Designing a nanobody against a bacterial plasmid stabilization protein

The site on this bacterial plasmid stabilization system protein mixes nonpolar side chains, charged groups and exposed backbone across several strands and loops. A binder must cover the nonpolar surface while replacing the hydrogen bonds that polar groups lose when water is displaced.

Target sequence: MLEIGFKPSFIKQFKQLEKDLRQEVEEKIELLKDKRNHATLKVHKLHGPLPGYWSFSVNYKTKIVFEQSGNEIVLLAIGNHDVYKN

Starting nanobody: EVQLVESGGGLVKPGGSLRLSCAASGFTLDDFHSAWFRQAPGKEREFVSAILVNGRTYYADSVKGRFTISRDNAKNSLYLQMNSLRAEDTAVYYCAADIPYNADGQWDTTLVWGQGTLVTVSS

Here is the predicted structure of the unmutated complex.
Amino acid sequence: MLEIGFKPSFIKQFKQLEKDLRQEVEEKIELLKDKRNHATLKVHKLHGPLPGYWSFSVNYKTKIVFEQSGNEIVLLAIGNHDVYKN
Amino acid sequence: EVQLVESGGGLVKPGGSLRLSCAASGFTLDDFHSAWFRQAPGKEREFVSAILVNGRTYYADSVKGRFTISRDNAKNSLYLQMNSLRAEDTAVYYCAADIPYNADGQWDTTLVWGQGTLVTVSS
Repeated sequence: MLEIGFKPSFIKQFKQLEKDLRQEVEEKIELLKDKRNHATLKVHKLHGPLPGYWSFSVNYKTKIVFEQSGNEIVLLAIGNHDVYKN
Repeated sequence: EVQLVESGGGLVKPGGSLRLSCAASGFTLDDFHSAWFRQAPGKEREFVSAILVNGRTYYADSVKGRFTISRDNAKNSLYLQMNSLRAEDTAVYYCAADIPYNADGQWDTTLVWGQGTLVTVSS
């Protein structure tokens, strides 16, 4: 099982979510700990000049950016399709 | 506003040392991957070193063992310690942060750049 860490910025964004979405995020984070769920969560690497950013889907509207190194995941930011600016 | 400002460049003799600084404002530097790049006259900008959110560091082969990247979260600053400088290290050095953004329902990244600081290694 992968270990999950949280950046302060992620925690701040998480606490600002509505209750139902917070519960959904928590459920998907539990699934993320097992690599066998990564296809279902639509885990994919972000394109960029530096390696190490990844994303997974909480639902059709909300995606989370994380970094992954070895057996560790660090959650960085929460966004969705309808977010105009982050 | 989001800004990166480099300082510490100058003229130094071969074998000498310089420490570059990069102050970030408008965002928390340690929330993102950060890097130094450089561009010598007539050449493309090239990767020098990176430090990731988790603290893991990377170096171009040409600088490995001579340069050290570091980050001071209290000062919201990125540093590059350059030792054993050579003439071929002469370049404008750029600080960069790799910022995730959401565009049309998909996450991507973009680099935020500083203005650059000139390092000249010459006798």

All structures and shifts in binding described here come from computation, not measurement. Residues are numbered sequentially along each chain, without an antibody numbering scheme. Each design alters the binder of the current lead, the best design so far, and its changes carry forward only if it becomes the new lead.

1. Asn54Ser changes a CDR2 residue that rests against target Glu67 and hydrogen-bonds to it through the backbone. With serine installed, the design is predicted to be a superior binder and becomes the current lead. Ser54 keeps the backbone bond and adds a side-chain bond to Glu67, probably because its short hydroxyl is well placed to donate.

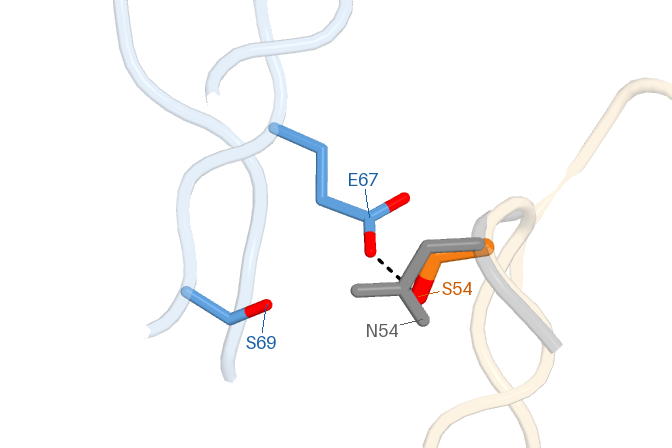
Asn54Ser near target Glu67 and Ser69, with the old side chain gray, the new one orange and target residues blue. Dashes in these pictures mark polar contacts in a single prediction; the text goes by what most predictions agree on, which may be fewer bonds.

2. Ala50Phe enlarges a residue that grazes target Leu50, while Trp107Val removes a CDR3 ring spanning target Leu46, Lys63, Val65 and Ala77 to Gly79. The pair is about neutral for predicted binding. The nanobody shifts, Phe50 covers target Leu50 and Pro51, and Val107 bonds backbone to backbone with target Asn80. These gains may offset the lost ring.

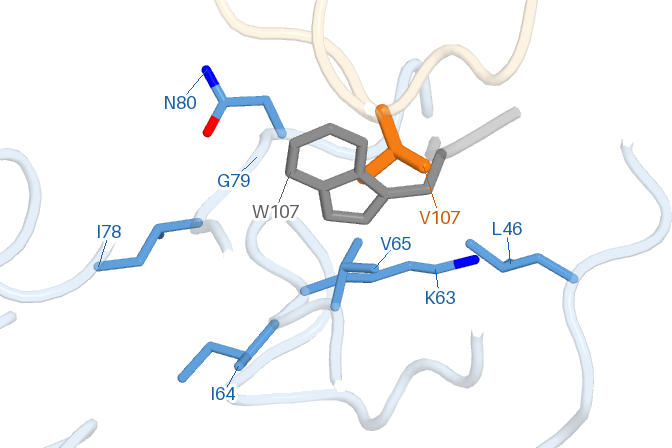
Trp107Val among target Leu46, Lys63, Val65, Gly79 and Asn80.

3. Pro100Val replaces a proline lying against target Tyr53, and Trp107Tyr replaces the indole, which also hydrogen-bonds to the backbone of target Lys63. This design is expected to stick far worse than the current lead. It cannot be placed reliably on the target, so contacts offer no explanation.

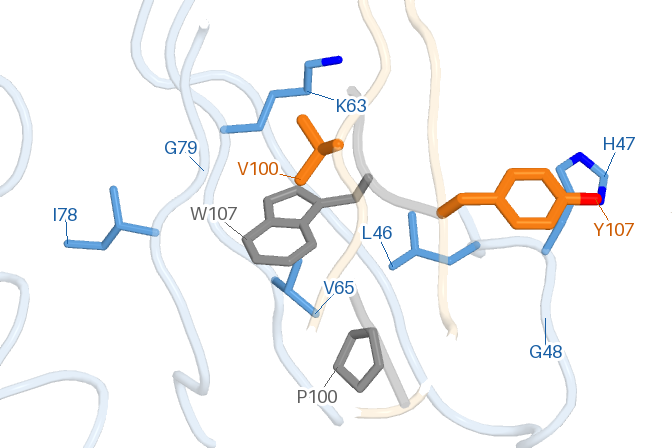
Trp107Tyr and Pro100Val with target Leu46, Lys63, Val65 and Ile78.

4. Arg56Lys alters a hydrogen-bond partner of target Ser69, Tyr101Arg a residue without steady contact, and Trp107Arg the ring over target Val65. With these installed, the nanobody is predicted to be a roughly equivalent binder. All three new side chains only brush the target. The pose shifts, however, and new contacts with target Leu46, Pro49 and Leu50 may compensate.

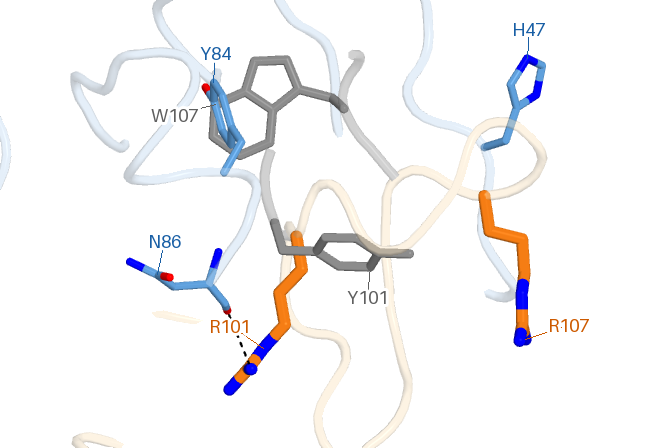
Trp107Arg and Tyr101Arg near target His47, Tyr84 and Asn86, with the old binder laid onto the new pose.

5. Asp31Phe removes a CDR1 salt bridge to target Lys7, and Pro100Tyr replaces the proline against target Tyr53. The changes badly hurt predicted binding. No dependable pose emerges; the lost charge or the added bulk could be responsible.

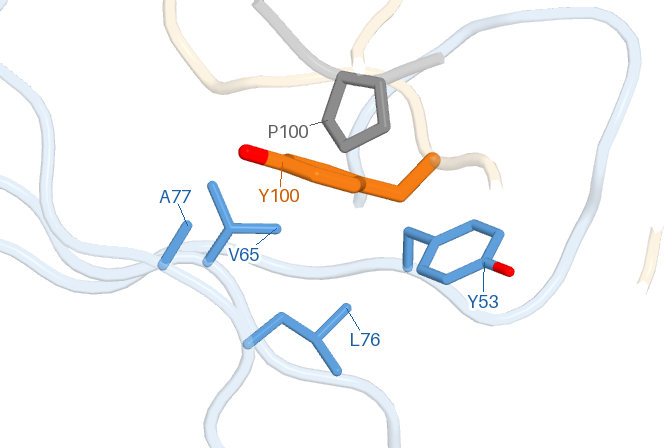
Pro100Tyr with target Tyr53, Val65, Leu76 and Ala77.

6. Ser54Asp replaces the hydroxyl bonded to target Glu67, Asp108Arg reverses a charge near target Leu46 and His47, and Thr109Ala trims a side chain touching target Leu46, His47 and Tyr53. The design is computed to stick worse than the current lead. Asp54 bonds to target Ser69 but sits close to the like charge of Glu67, and Ala109 loses Leu46. Repulsion and lost packing may both contribute.

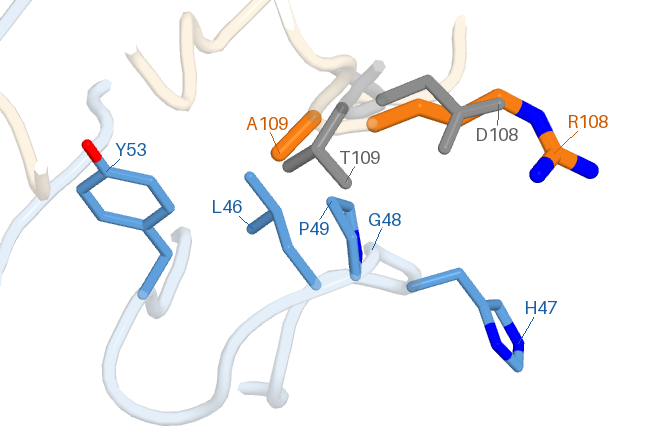
Thr109Ala and Asp108Arg beside target Leu46, His47 and Tyr53.

7. Val53Tyr enlarges a CDR2 residue touching target Lys7 and Leu76, and Gln106Glu adds charge to one that scarcely reaches target Lys63. With both installed, the design is predicted to be a far superior binder and becomes the current lead. Binder Tyr53 extends to target Val74, while Glu106 forms a salt bridge with Lys63. Wider nonpolar cover and charge pairing are both plausible causes.

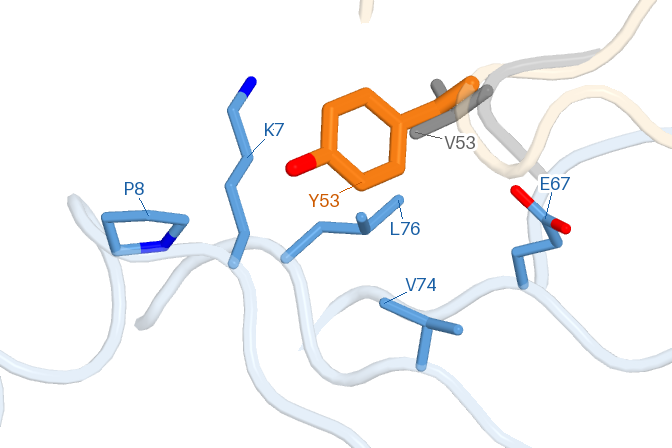
Val53Tyr among target Lys7, Glu67, Val74 and Leu76.

8. Leu52Tyr and Ser54Lys replace neighbors of target Glu67, and Asn102Gln lengthens a residue against target Gly79. The changes greatly hurt modelled binding. Tyr52, Lys54 and Gln102 find polar partners in target Pro51, Glu72 and Asn80, respectively. Yet position 54 loses its bonds to Glu67 and binder Tyr53 leaves target Leu76, losses that probably outweigh the gains.

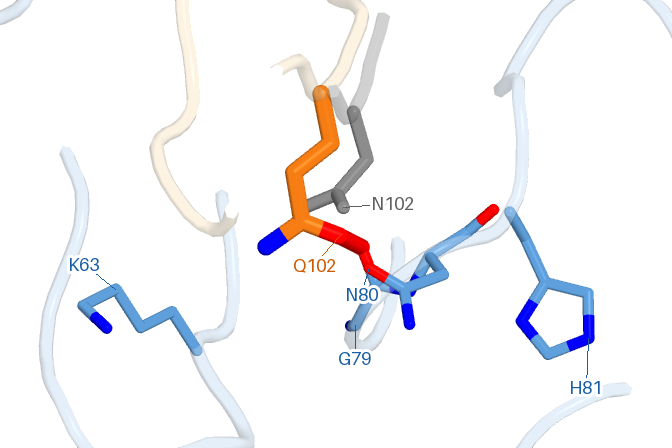
Asn102Gln near target Lys63, Gly79, Asn80 and His81.

9. Asp98Met changes a CDR3 residue nestled against target Leu50 and Tyr53, with its backbone bonded to the latter. The binder bearing methionine is expected to stick far worse than the current lead. Its placement is uncertain, but the long side chain may not fit here.

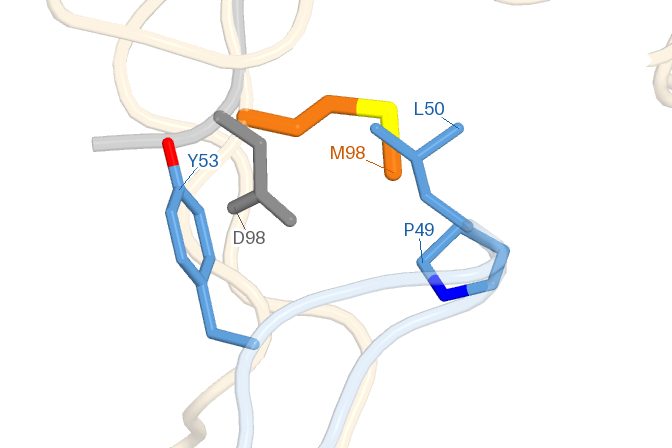
Asp98Met near target Pro49, Leu50 and Tyr53, with the variant laid onto the earlier design's pose.

10. Trp107Tyr shrinks the ring spread over the target strands around Val65 and Ile78, and Asp108Phe replaces a residue skimming target Leu46 and His47. With these installed, the design is predicted to be a far inferior binder. Tyr107 retains only target Lys63, Phe108 finds no steady partner, and binder Asn102 and Glu106 lose packing. Tyrosine seems unable to fill the indole's place.

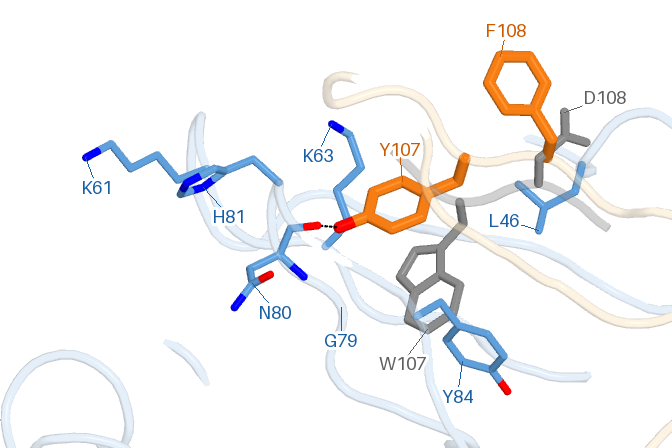
Trp107Tyr and Asp108Phe with target Leu46, Lys63, Gly79 and His81.

11. Phe32His alters a residue at the fringe of target Tyr53, Tyr53Val removes the binder's ring from target Lys7, Val74 and Leu76, and Asp98Leu alters the contact with target Leu50 and Tyr53. The changes hurt predicted binding. His32 and Leu98 preserve their predecessors' contacts, whereas Val53 loses Lys7 and Val74, making it the likeliest cause.

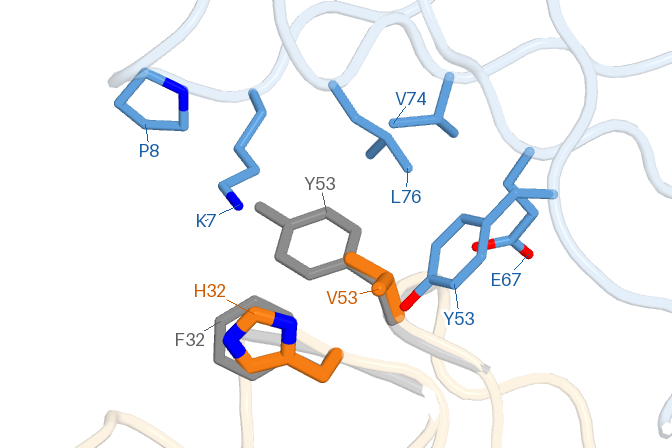
Binder changes Tyr53Val and Phe32His with target Lys7, Tyr53, Val74 and Leu76.

12. Pro100Asp, Asn102Thr and Asp108Glu alter CDR3 residues that respectively touch target Tyr53, touch target Gly79 and skim target Leu46 and His47. This design is computed to stick far worse than the current lead. None of the new residues holds a steady contact, and the pose shifts. Proline may be needed to shape the loop, though its effect is not isolated.

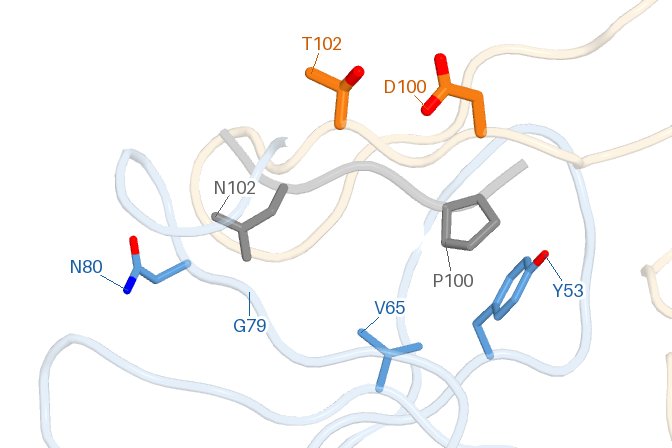
Asn102Thr and Pro100Asp with target Tyr53, Val65, Gly79 and Asn80.

13. Asp31Glu lengthens the acid paired with target Lys7, His33Met replaces a ring against target Gly52, Tyr53 and Glu67, and Asp98Val removes a charge beside target Leu50 and Tyr53. With these installed, the design is predicted to be a superior binder and becomes the current lead. Glu31 keeps the salt bridge, Met33 reaches target Pro51, and Val98 reaches target Pro49. Nonpolar groups plausibly suit this proline-rich loop, and compact valine may fit position 98 better than methionine, but no single change can claim the gain.

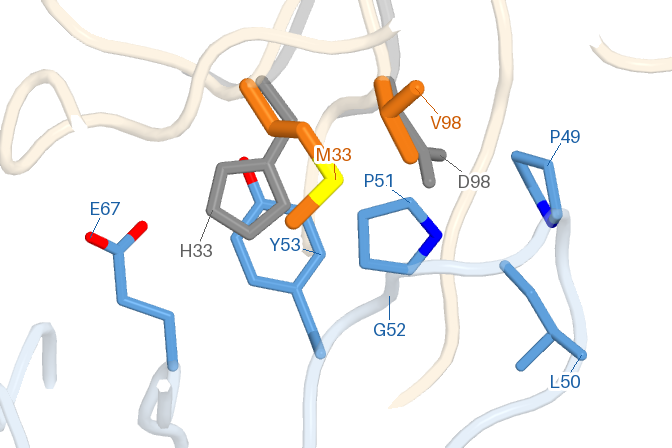
His33Met and Asp98Val beside target Pro49, Leu50, Pro51 and Tyr53.

14. Tyr53Leu alone replaces the binder's ring over target Lys7, Val74 and Leu76. The change severely hurts predicted binding. Leu53 touches target Lys7 and Glu67 but loses Val74 and Leu76; the binder's Glu31 salt bridge and Ser54 side-chain bond also disappear. The ring probably both covers the nonpolar patch and steadies its neighbors.

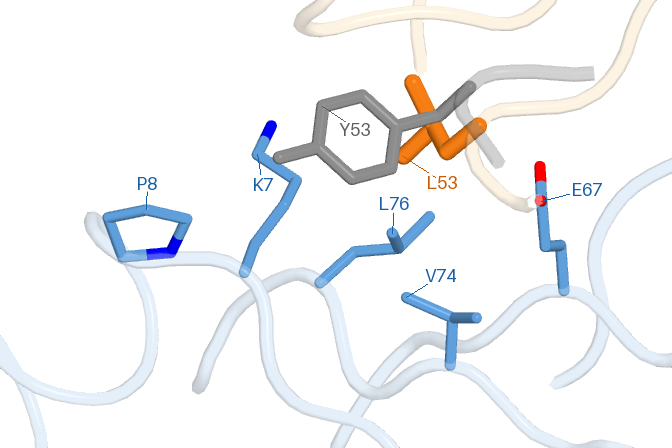
Tyr53Leu among target Lys7, Glu67, Val74 and Leu76.

15. Glu31Asp shortens the partner of target Lys7, and Tyr53Val takes the binder's ring off target Lys7, Val74 and Leu76. The design is expected to stick worse than the current lead. Asp31 maintains the salt bridge, while Val53 reaches only target Glu67 and Leu76, again suggesting that the ring matters.

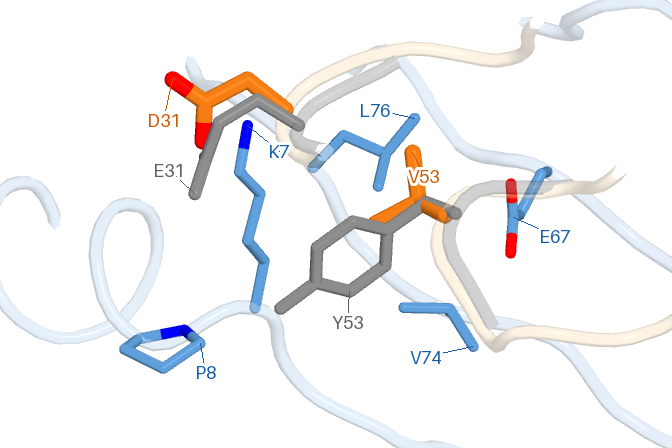
Tyr53Val and Glu31Asp with target Lys7, Glu67, Val74 and Leu76.

16. Ala50Val enlarges a residue against target Pro51, Arg56Ile replaces the polar partner of target Ser69 and Glu72, and Asp108Gly removes a side chain near target Leu46 and His47. The changes hurt modelled binding. Val50 still meets Pro51 and Gly108 remains peripheral. Ile56 touches Ser69 but supplies neither the hydrogen bond nor the salt bridge, a likely source of the loss.

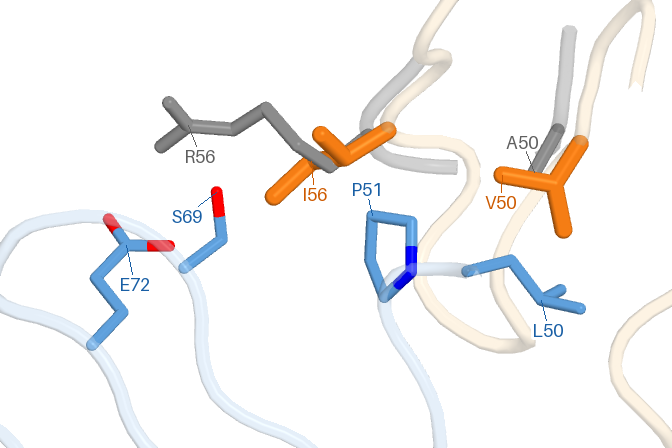
Arg56Ile and Ala50Val with target Leu50, Pro51, Ser69 and Glu72.

17. Ile99Leu alters a residue grazing target Tyr53, and Trp107Met replaces the indole spanning target Leu46, Ser55, Lys63, Val65 and Ala77 to Gly79. The binder bearing both is predicted to stick far worse than the current lead. Leu99 remains marginal, while Met107 covers less surface and loses the bond to the Lys63 backbone, which probably explains much of the decline.

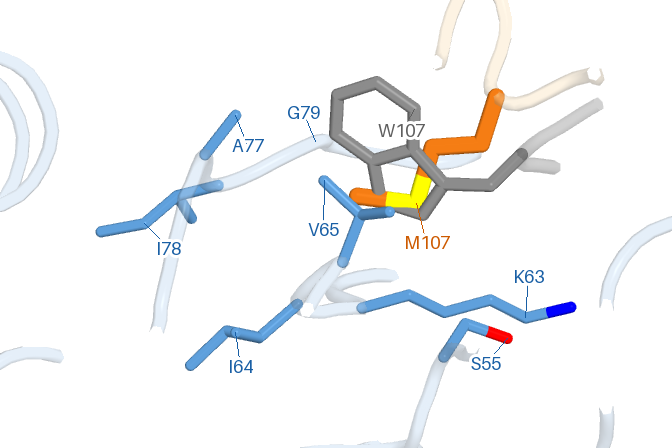
Trp107Met among target Ser55, Lys63, Val65, Ile78 and Gly79.

The best design overall is design 13, which carries Asp31Glu, His33Met, Val53Tyr, Asn54Ser, Asp98Val and Gln106Glu. It is predicted to bind far better than the starting nanobody, and its interface is modelled with confidence.

Final sequence: EVQLVESGGGLVKPGGSLRLSCAASGFTLDEFMSAWFRQAPGKEREFVSAILYSGRTYYADSVKGRFTISRDNAKNSLYLQMNSLRAEDTAVYYCAAVIPYNADGEWDTTLVWGQGTLVTVSS

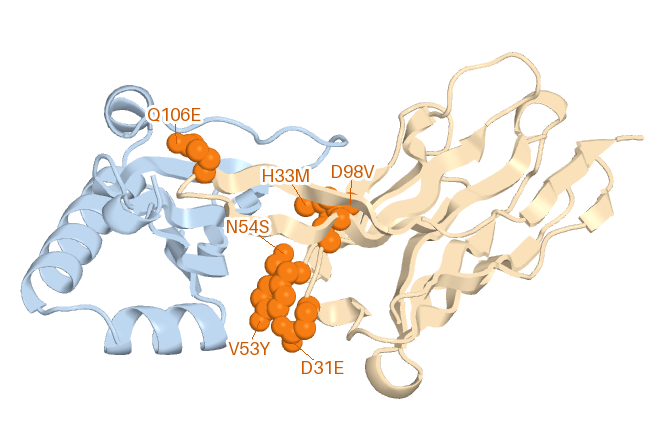
The final complex, with the target pale blue, the binder pale orange and side chains that differ from the start as orange spheres.

In the binder's CDR2, the predictions favor tyrosine at 53 over target Lys7, Val74 and Leu76, and a small hydrogen-bond donor, serine, at 54 beside target Glu67. Both preferences are supported by single changes. Combined changes suggest acids at binder positions 31 and 106 for target Lys7 and Lys63, arginine at 56 for target Ser69 and Glu72, and nonpolar Met33 and Val98 along the target segment from Pro49 to Tyr53.

The predictions also favor keeping the binder's rigid Pro100 against target Tyr53 and its broad Trp107 across the strands. Neither is changed in isolation, and designs lacking the tryptophan hold level only where the pose shifts and other contacts appear. The choices to avoid in the binder appear to be a smaller aliphatic residue at 53, a charge at 54, a long methionine at 98, and tyrosine or methionine at 107.